# Tuning an antibody Fv against a sulfur carrier protein

The target is the molybdopterin synthase sulfur carrier subunit from Bacillaceae.

Target sequence: MIKVLLFAHLKDALGKEEVSIDAAGLTIAAVKEKLAADFKLEGLDAVMAAVNEEFADEDTVVTDGDIVAFIPPVSGG

Starting Fv, with VH and VL each numbered sequentially: VH: EVTLKESGPALVKPTQTLTLTCTFSGFSFTAKFLQLGWIRQPPGKALEWLANIDVEDEKYYNPSLKNRLTISKDTSKNQVVLTMTNMDPVDTATYYCARLESGIIVVWGQGTMVTVSS VL: DIQMTQSPSSLSASVGDRVTITCLASEDIDGLVAWYQQKPGKAPKLLIYAAFLRHSGVPSRFSGSGSGTDYTLTISSLQPEDFATYYCQQTSKYPWTFGGGTKVEIK

In silico complex, binder last:
């Protein structure tokens, strides 16, 4: 289980500031795919990730108990 | 190690065009959440965002300077270039190249001081 | 554009003091604020992002908090190397905007 922190329109879309998901062992790219499928989201490849407060690449593997923050791109208006 | 290095003239005359080049290394500019950009700081004053560019060549400009700014990239040379037209003494500042993630400035260049005077 | 009003503009403090710097956004920015430290003659460096997440390598005495329009950077026990100028930045909407800075001086 990992904890996912959500901001701005991601928080609004899920109606929560955080969710727990069964995603240990997945890459950040795979976590994004799981969230996109589970919550019908698009454009998550443009969203940056941090794992335990460290900026993460798409290839970073998450482990049980990790805290993953997804921070959306700047709004153009 | 990620590095960003600004190069360009230290002195520019009023009305001239400034061209600054940022050479970057230590990362691949391939992820959609990465951007490269430019921020300036007049001596003793606050920071001001100028422009940024992403991997898909989408470009964002500070609207107060939009008519004067052009940002471009050459990924084969690991370079991002800023052009600023019609320079004025009020544009005297340190210019920083930056690597950004979702608007967060994760890595700053050392900066290059540009003085605009006759 | 979103205006960031940072206060105080300067403060004097002793080593060991708890220092608090505030940043007020002109509209709700959903926690999308970053904090930077800048020493004289140097480029700024990132301290805090997304209001409360500490950038890698930043000492634990630095913390961020806030929500809505009101955000705070706290240094729990000021150290000699912390005398610098601090800036907030909103990352919510283009154009990105910065606070005016807070200079933290010894004494």
């Amino acid at each position: 289980m990992i904890k996912v922190l959500l901001f701005a329109h991601l928080k609004d879309a899920l109606g929560k500031e955080e969710v727990s998901i069964d995603a240990a062992g997945l890459t950040i790219a795979a976590v994004k795919e799981k969230l996109a499928a589970d919550f019908k989201l698009e454009g998550l490849d443009a969203v940056m990730a941090a794992v335990n407060e460290e900026f993460a690449d798409e290839d970073t593997v998450v482990t049980d108990g990790d805290i993953v923050a997804f921070i959306p791109p700047v709004s153009g208006g | 190690e990620v590095t960003l290095k600004e190069s360009g003239p230290a002195l520019v005359k009023p009305t001239q065009t400034l061209t600054l080049t940022c050479t970057f290394s230590g990362f691949s500019f391939t992820a959609k959440f990465l951007q490269l950009g430019w921020i300036r700081q007049p001596p003793g004053k606050a920071l001001e965002w100028l422009a940024n560019i992403d991997v898909e060549d989408e470009k964002y400009y500070n609207p107060s300077l939009k008519n004067r700014l052009t940002i471009s990239k050459d990924t084969s040379k690991n370079q991002v270039v800023l052009t600023m037209t019609n320079m004025d003494p009020v544009d005297t500042a340190t210019y920083y190249c930056a690597r950004l993630e979702s608007g967060i400035i994760v890595v700053w260049g050392q900066g290059t001081m540009v003085t605009v005077s006759s | 554009d979103i205006q960031m009003t940072q206060s105080p503009s300067s403060l004097s403090a002793s080593v060991g003091d708890r220092v608090t710097i505030t940043c007020l956004a002109s509209e709700d920015i959903d926690g999308l604020v970053a904090w930077y430290q800048q020493k004289p003659g140097k480029a700024p460096k990132l301290l805090i992002y997304a209001a409360f997440l500490r950038h890698s390598g930043v000492p634990s005495r630095f913390s961020g908090s806030g929500s809505g329009t009101d955000y705070t950077l706290t240094i729990s026990s000021l150290q000699p190397e912390d005398f610098a100028t601090y800036y907030c930045q909103q990352t919510s909407k283009y154009p990105w905007t910065f606070g005016g800075g807070t200079k933290v001086e010894i004494k």

Every structure and binding effect here is a computer prediction, not a measurement.

## The VH loops

What happens with two VH swaps, K to Y at position 32 and F to Y at position 33?

Result: Predicted binding is much weaker. In the starting Fv, VH K32 lies against target D45 and A46 and forms a salt bridge with D45, while VH F33 rests on target V47 and M48. Tyrosine cannot supply lysine's positive charge, a plausible cost, but this candidate's structure is too uncertain to confirm it.

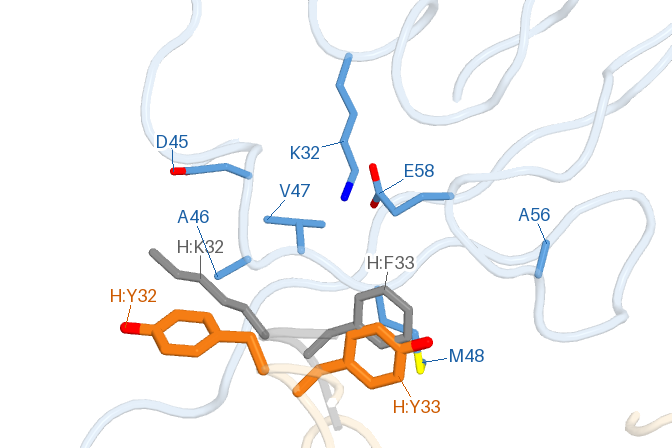
VH K to Y at position 32 and F to Y at position 33 near target D45, A46, V47 and M48, with old side chains gray, new ones orange and target residues blue. These views use one predicted model apiece and draw its polar contacts as dashes; only those that persist from model to model count as bonds in the text.

What about F to W at position 33 and S to M at position 102, both in VH?

Result: This candidate has weaker predicted binding. VH S102 normally touches target M48 and I71 and hydrogen bonds to the I71 backbone. Methionine has no hydroxyl, and both swaps add bulk near target M48. Crowding or a lost hydrogen bond could be responsible, though neither new side chain is reliably placed.

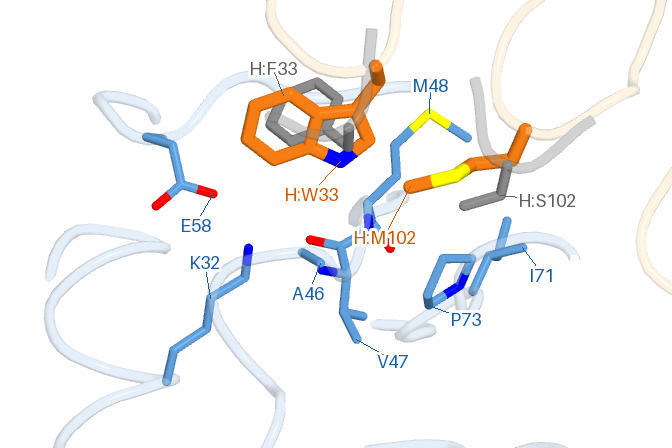
VH F to W at position 33 and S to M at position 102, with target V47, M48 and I71.

## Loops around the rim

How does the Fv fare with L to P at position 53 and S to G at position 92 in VL?

Result: Binding is predicted to be far weaker. VL L53 only grazes target E53, A69 and I71, and VL S92 pairs backbone to backbone with target S75. Proline restricts a backbone and glycine loosens it, so the loops may change shape, but there is no dependable structure to check.

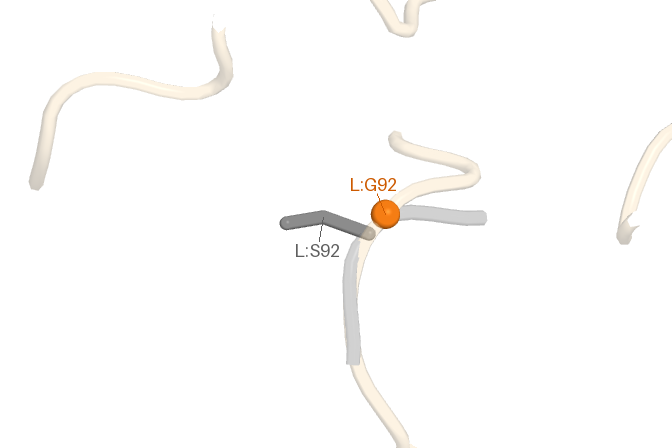
VL S to G at position 92.

What does K to P at position 32 of VH do alone?

Result: Predicted binding gets weaker. The new geometry is uncertain, but proline cannot replace the salt bridge to target D45. That suggests the charge matters, although proline could also distort the loop.

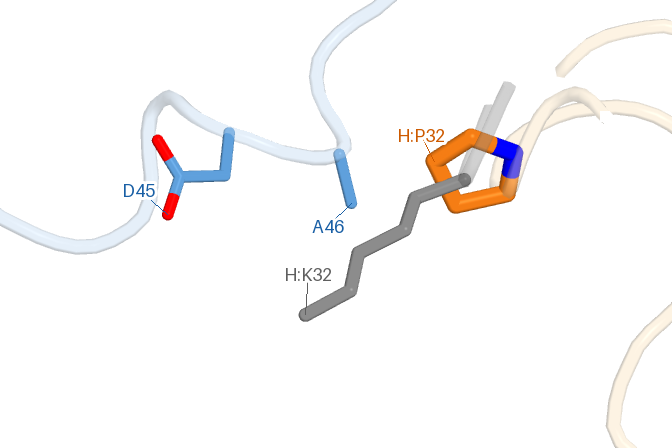
VH K to P at position 32, beside target D45 and A46.

And L to F at position 53 of VL?

Result: The swap gives weaker predicted binding. Leucine's light contact with target E53, A69 and I71 need not mean there is room for a rigid ring. With no trustworthy placement for phenylalanine, the cause stays open.

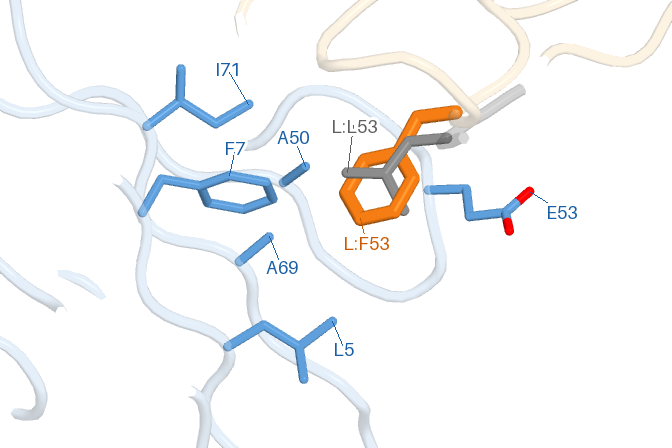
VL L to F at position 53, with target E53, A69 and I71.

## Around target I71

What follows from pairing S to I at position 102 of VH with L to F at position 32 of VL?

Result: Much weaker binding is predicted. Isoleucine removes the hydroxyl beside the target I71 backbone, while phenylalanine enlarges a residue that only brushes target F7, A8 and I71. Either could spoil the fit, and the modelled complex is too uncertain to say which.

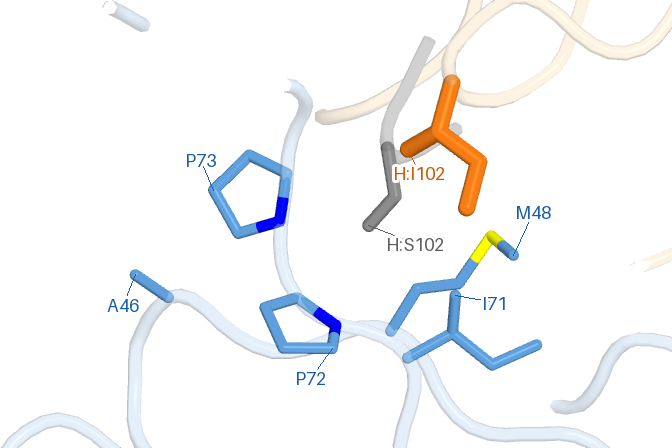
VH S to I at position 102, near target M48, I71 and P72.

What if VL takes Y to D at position 49 and S to I at position 56?

Result: Predicted binding is far weaker. VL Y49, a framework residue, covers target A50, F55 and I71 and hydrogen bonds to the E53 backbone, whereas VL S56 hardly reaches target E53 and E54. The new arrangement is unresolved, but trading an aromatic ring for a short acid on a hydrophobic patch seems the likelier problem.

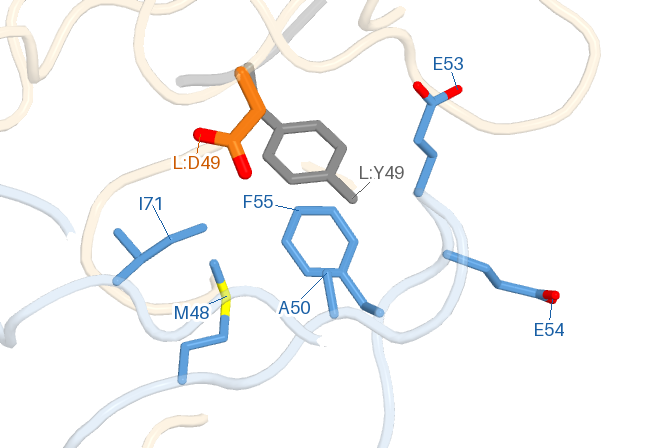
VL Y to D at position 49, with target A50, E53, F55 and I71.

## The VL loops at target V74 and A8

What is the effect of W to V at position 96 of VL?

Result: Predicted binding is much stronger, and this candidate replaces the starting Fv as the working design. Tryptophan touches target V74, while valine has no consistent target contact. The gains appear elsewhere: VL D30 forms a salt bridge with target K11, and VL L32 settles against target F7. Removing the bulky ring may let the Fv seat itself better.

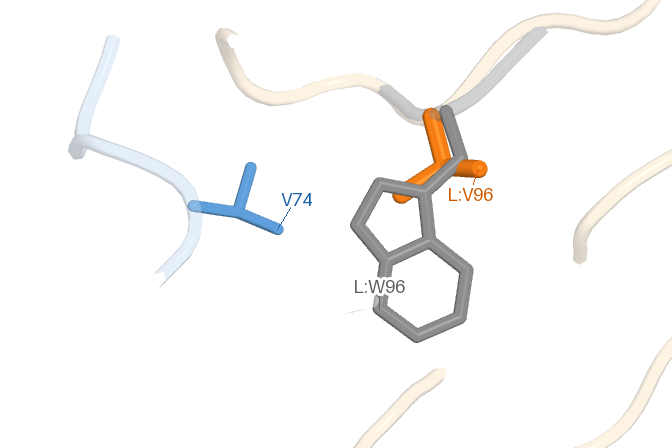
VL W to V at position 96, beside target V74.

With VL V96 in place, what does D to P at position 30 of VL do?

Result: Binding is predicted to be weaker. Proline still touches target A8, but gives up aspartate's hydrogen bond to the A8 backbone and its salt bridge with target K11. Those interactions apparently outweigh any relief from removing a negative charge near target D12.

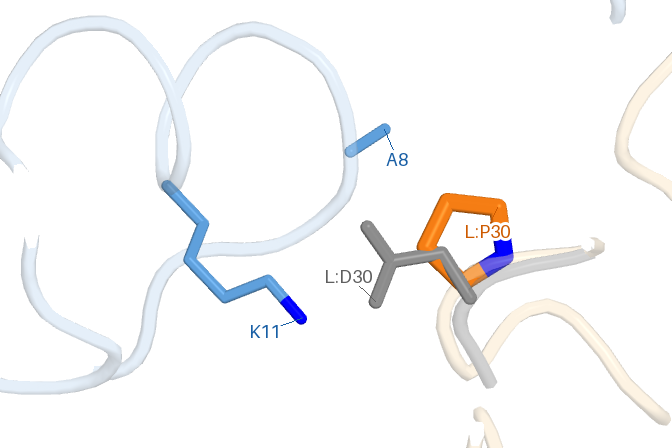
VL D to P at position 30, with target A8 and K11.

## Along the target's C-terminal stretch

How about S to T at position 102 of VH with L to D at position 32 of VL?

Result: The pair makes predicted binding much weaker. Threonine keeps a hydroxyl yet loses the hydrogen bond to target I71, touching M48, P72 and P73. VL D32 gives up leucine's contacts with target F7 and P72 and only skims A8. Elsewhere, VL L53 and V96 gain contacts, but VL F52 leaves target L5, and hydrogen bonds to target E53 and E54 disappear. This suggests a wider shift that either swap could cause.

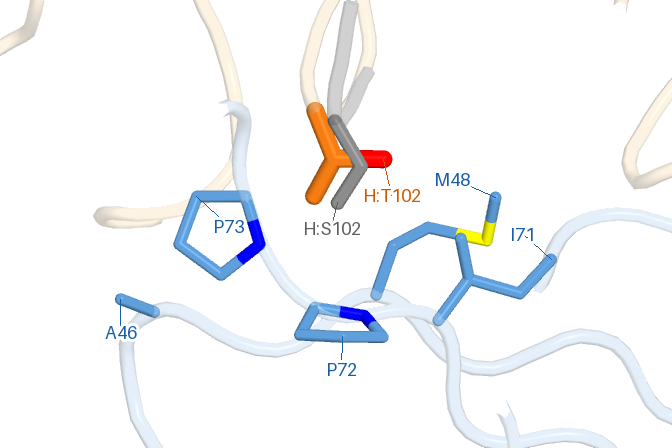
VH S to T at position 102, near target M48, I71, P72 and P73.

What comes of S to D at position 92 and Y to L at position 94 in VL?

Result: Predicted binding comes out weaker. Both positions keep their backbone hydrogen bonds with target S75, and leucine retains the contact with target V74 while adding G76. The contacts do not explain the loss.

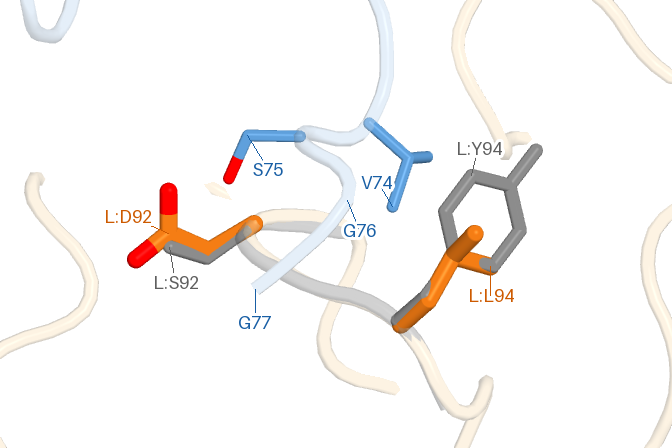
VL S to D at position 92 and Y to L at position 94, with target V74, S75 and G76.

## The patch at target M48 and F55

What happens when E to F at position 101 of VH joins L to N at position 53 of VL?

Result: This candidate's predicted binding is far weaker. VH F101 touches target M48 and F55 as glutamate does, and VL N53 still meets target E53. However, VH F33 loses target A46, VH S102 loses target M48, and VL R54 loses its backbone hydrogen bond to target E53, while VL V96 picks up target V74. One or both swaps may be displacing their neighbours.

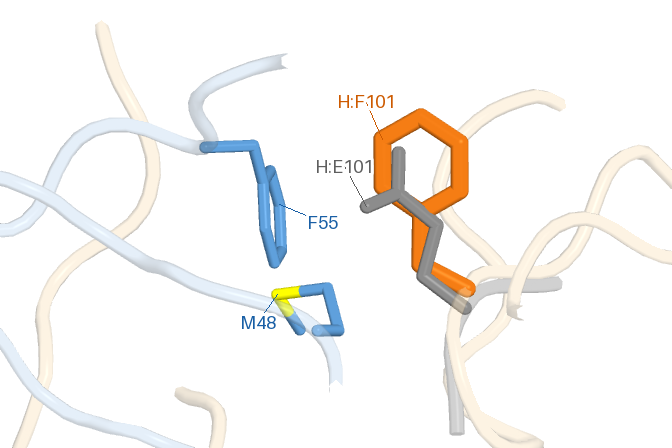
VH E to F at position 101, with target M48 and F55.

What about F to Y at position 33 and E to L at position 101, both in VH?

Result: Predicted binding is stronger, and both swaps join the working design. VH Y33 keeps the contacts with target A46, V47 and M48, though it no longer rests against E58. VH L101 meets the same target M48 and F55 as glutamate. A moderately sized hydrophobic side chain plausibly suits that greasy patch better than an acid, but neither swap is tested alone.

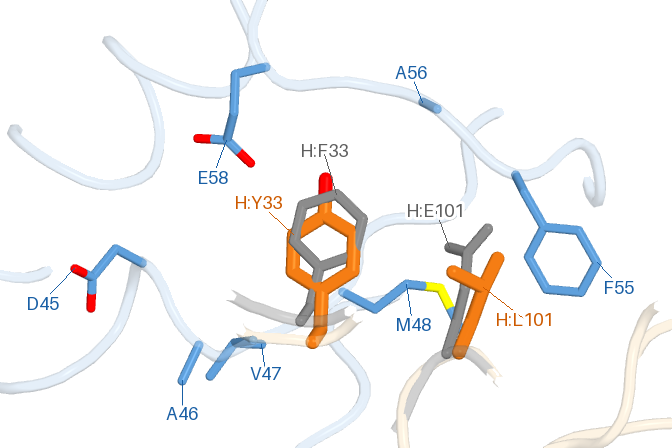
VH F to Y at position 33 and E to L at position 101, with target V47, M48, F55 and E58.

## The edges of the site

How does the working design respond to K to R at position 32 of VH and S to L at position 92 of VL?

Result: Predicted binding is essentially unchanged, so neither swap is kept. Arginine reproduces lysine's contacts with target D45 and A46, including the salt bridge. Leucine preserves the hydrogen bonds to target S75, as one might expect of bonds made through the backbone.

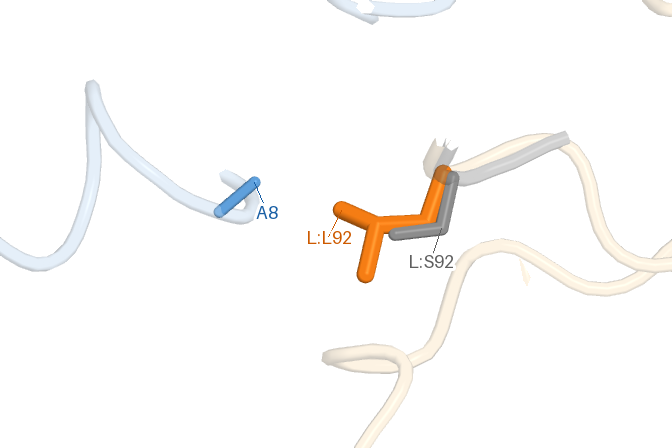
VL S to L at position 92, near target A8.

What if VL takes G to K at position 31 and S to F at position 92?

Result: Stronger binding is predicted, and both swaps are kept. Where glycine scarcely reaches target F7, VL K31 lies against the ring and forms a salt bridge with target E17. VL F92 keeps the backbone pairing with target S75 but loses serine's other hydrogen bond to it. Nearby, VL D30 gains a hydrogen bond to the target A8 backbone and VL K93 touches target S75, while VL A50 loses target I71. The new salt bridge is an appealing explanation, though the two swaps' effects cannot be separated.

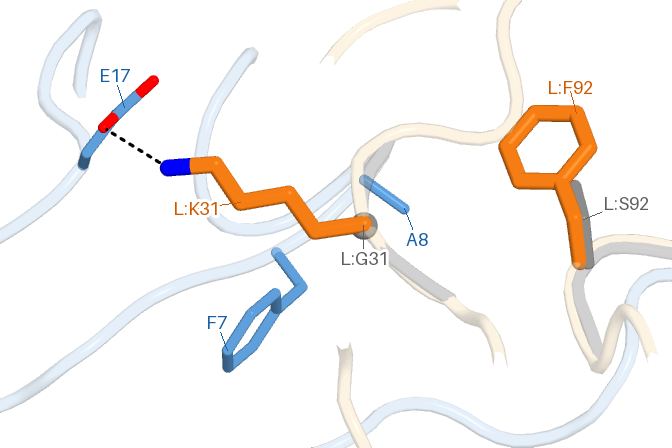
VL G to K at position 31 and S to F at position 92, with target F7, A8 and E17.

## The whole interface

That candidate is the best overall, carrying VH Y33 and L101 with VL K31, F92 and V96. Its interface is confidently modelled, and its predicted binding is much stronger than the starting Fv's.

Final sequence: VH: EVTLKESGPALVKPTQTLTLTCTFSGFSFTAKYLQLGWIRQPPGKALEWLANIDVEDEKYYNPSLKNRLTISKDTSKNQVVLTMTNMDPVDTATYYCARLLSGIIVVWGQGTMVTVSS VL: DIQMTQSPSSLSASVGDRVTITCLASEDIDKLVAWYQQKPGKAPKLLIYAAFLRHSGVPSRFSGSGSGTDYTLTISSLQPEDFATYYCQQTFKYPVTFGGGTKVEIK

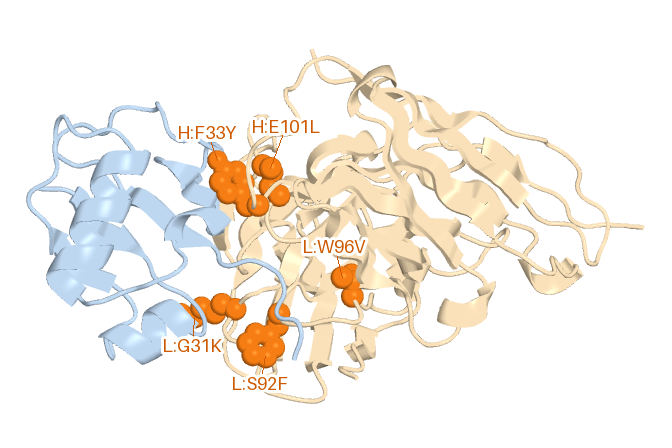
The final complex, with the target pale blue, the Fv pale orange and side chains that differ from the start as orange spheres.

So what does this target want? The predictions favor hydrophobic cover over target M48, F55 and I71, supplied by VH Y33, L101, I104 and V106 and by VL L46 and Y49. They also favor a small serine at VH 102, bonded to the target I71 backbone. Every candidate replacing it fares worse, though each carries a second swap.

At the edges, they favor complementary charges: lysine or arginine at VH 32 for target D45, VL D30 for target K11, and VL K31 for target E17. Target F7 takes nonpolar contact from VL L32, A50 and F52. Target S75 pairs with the backbone of VL 92 and 94, and position 92 accepts large hydrophobic side chains.

The clearest single preference is valine over tryptophan at VL 96, despite the lost contact. The predictions disfavor proline in place of salt-bridging residues and phenylalanine at VL 53. Less certainly, since the evidence comes from paired swaps, they also disfavor acids at VL 32 and 49, which face hydrophobic parts of the target.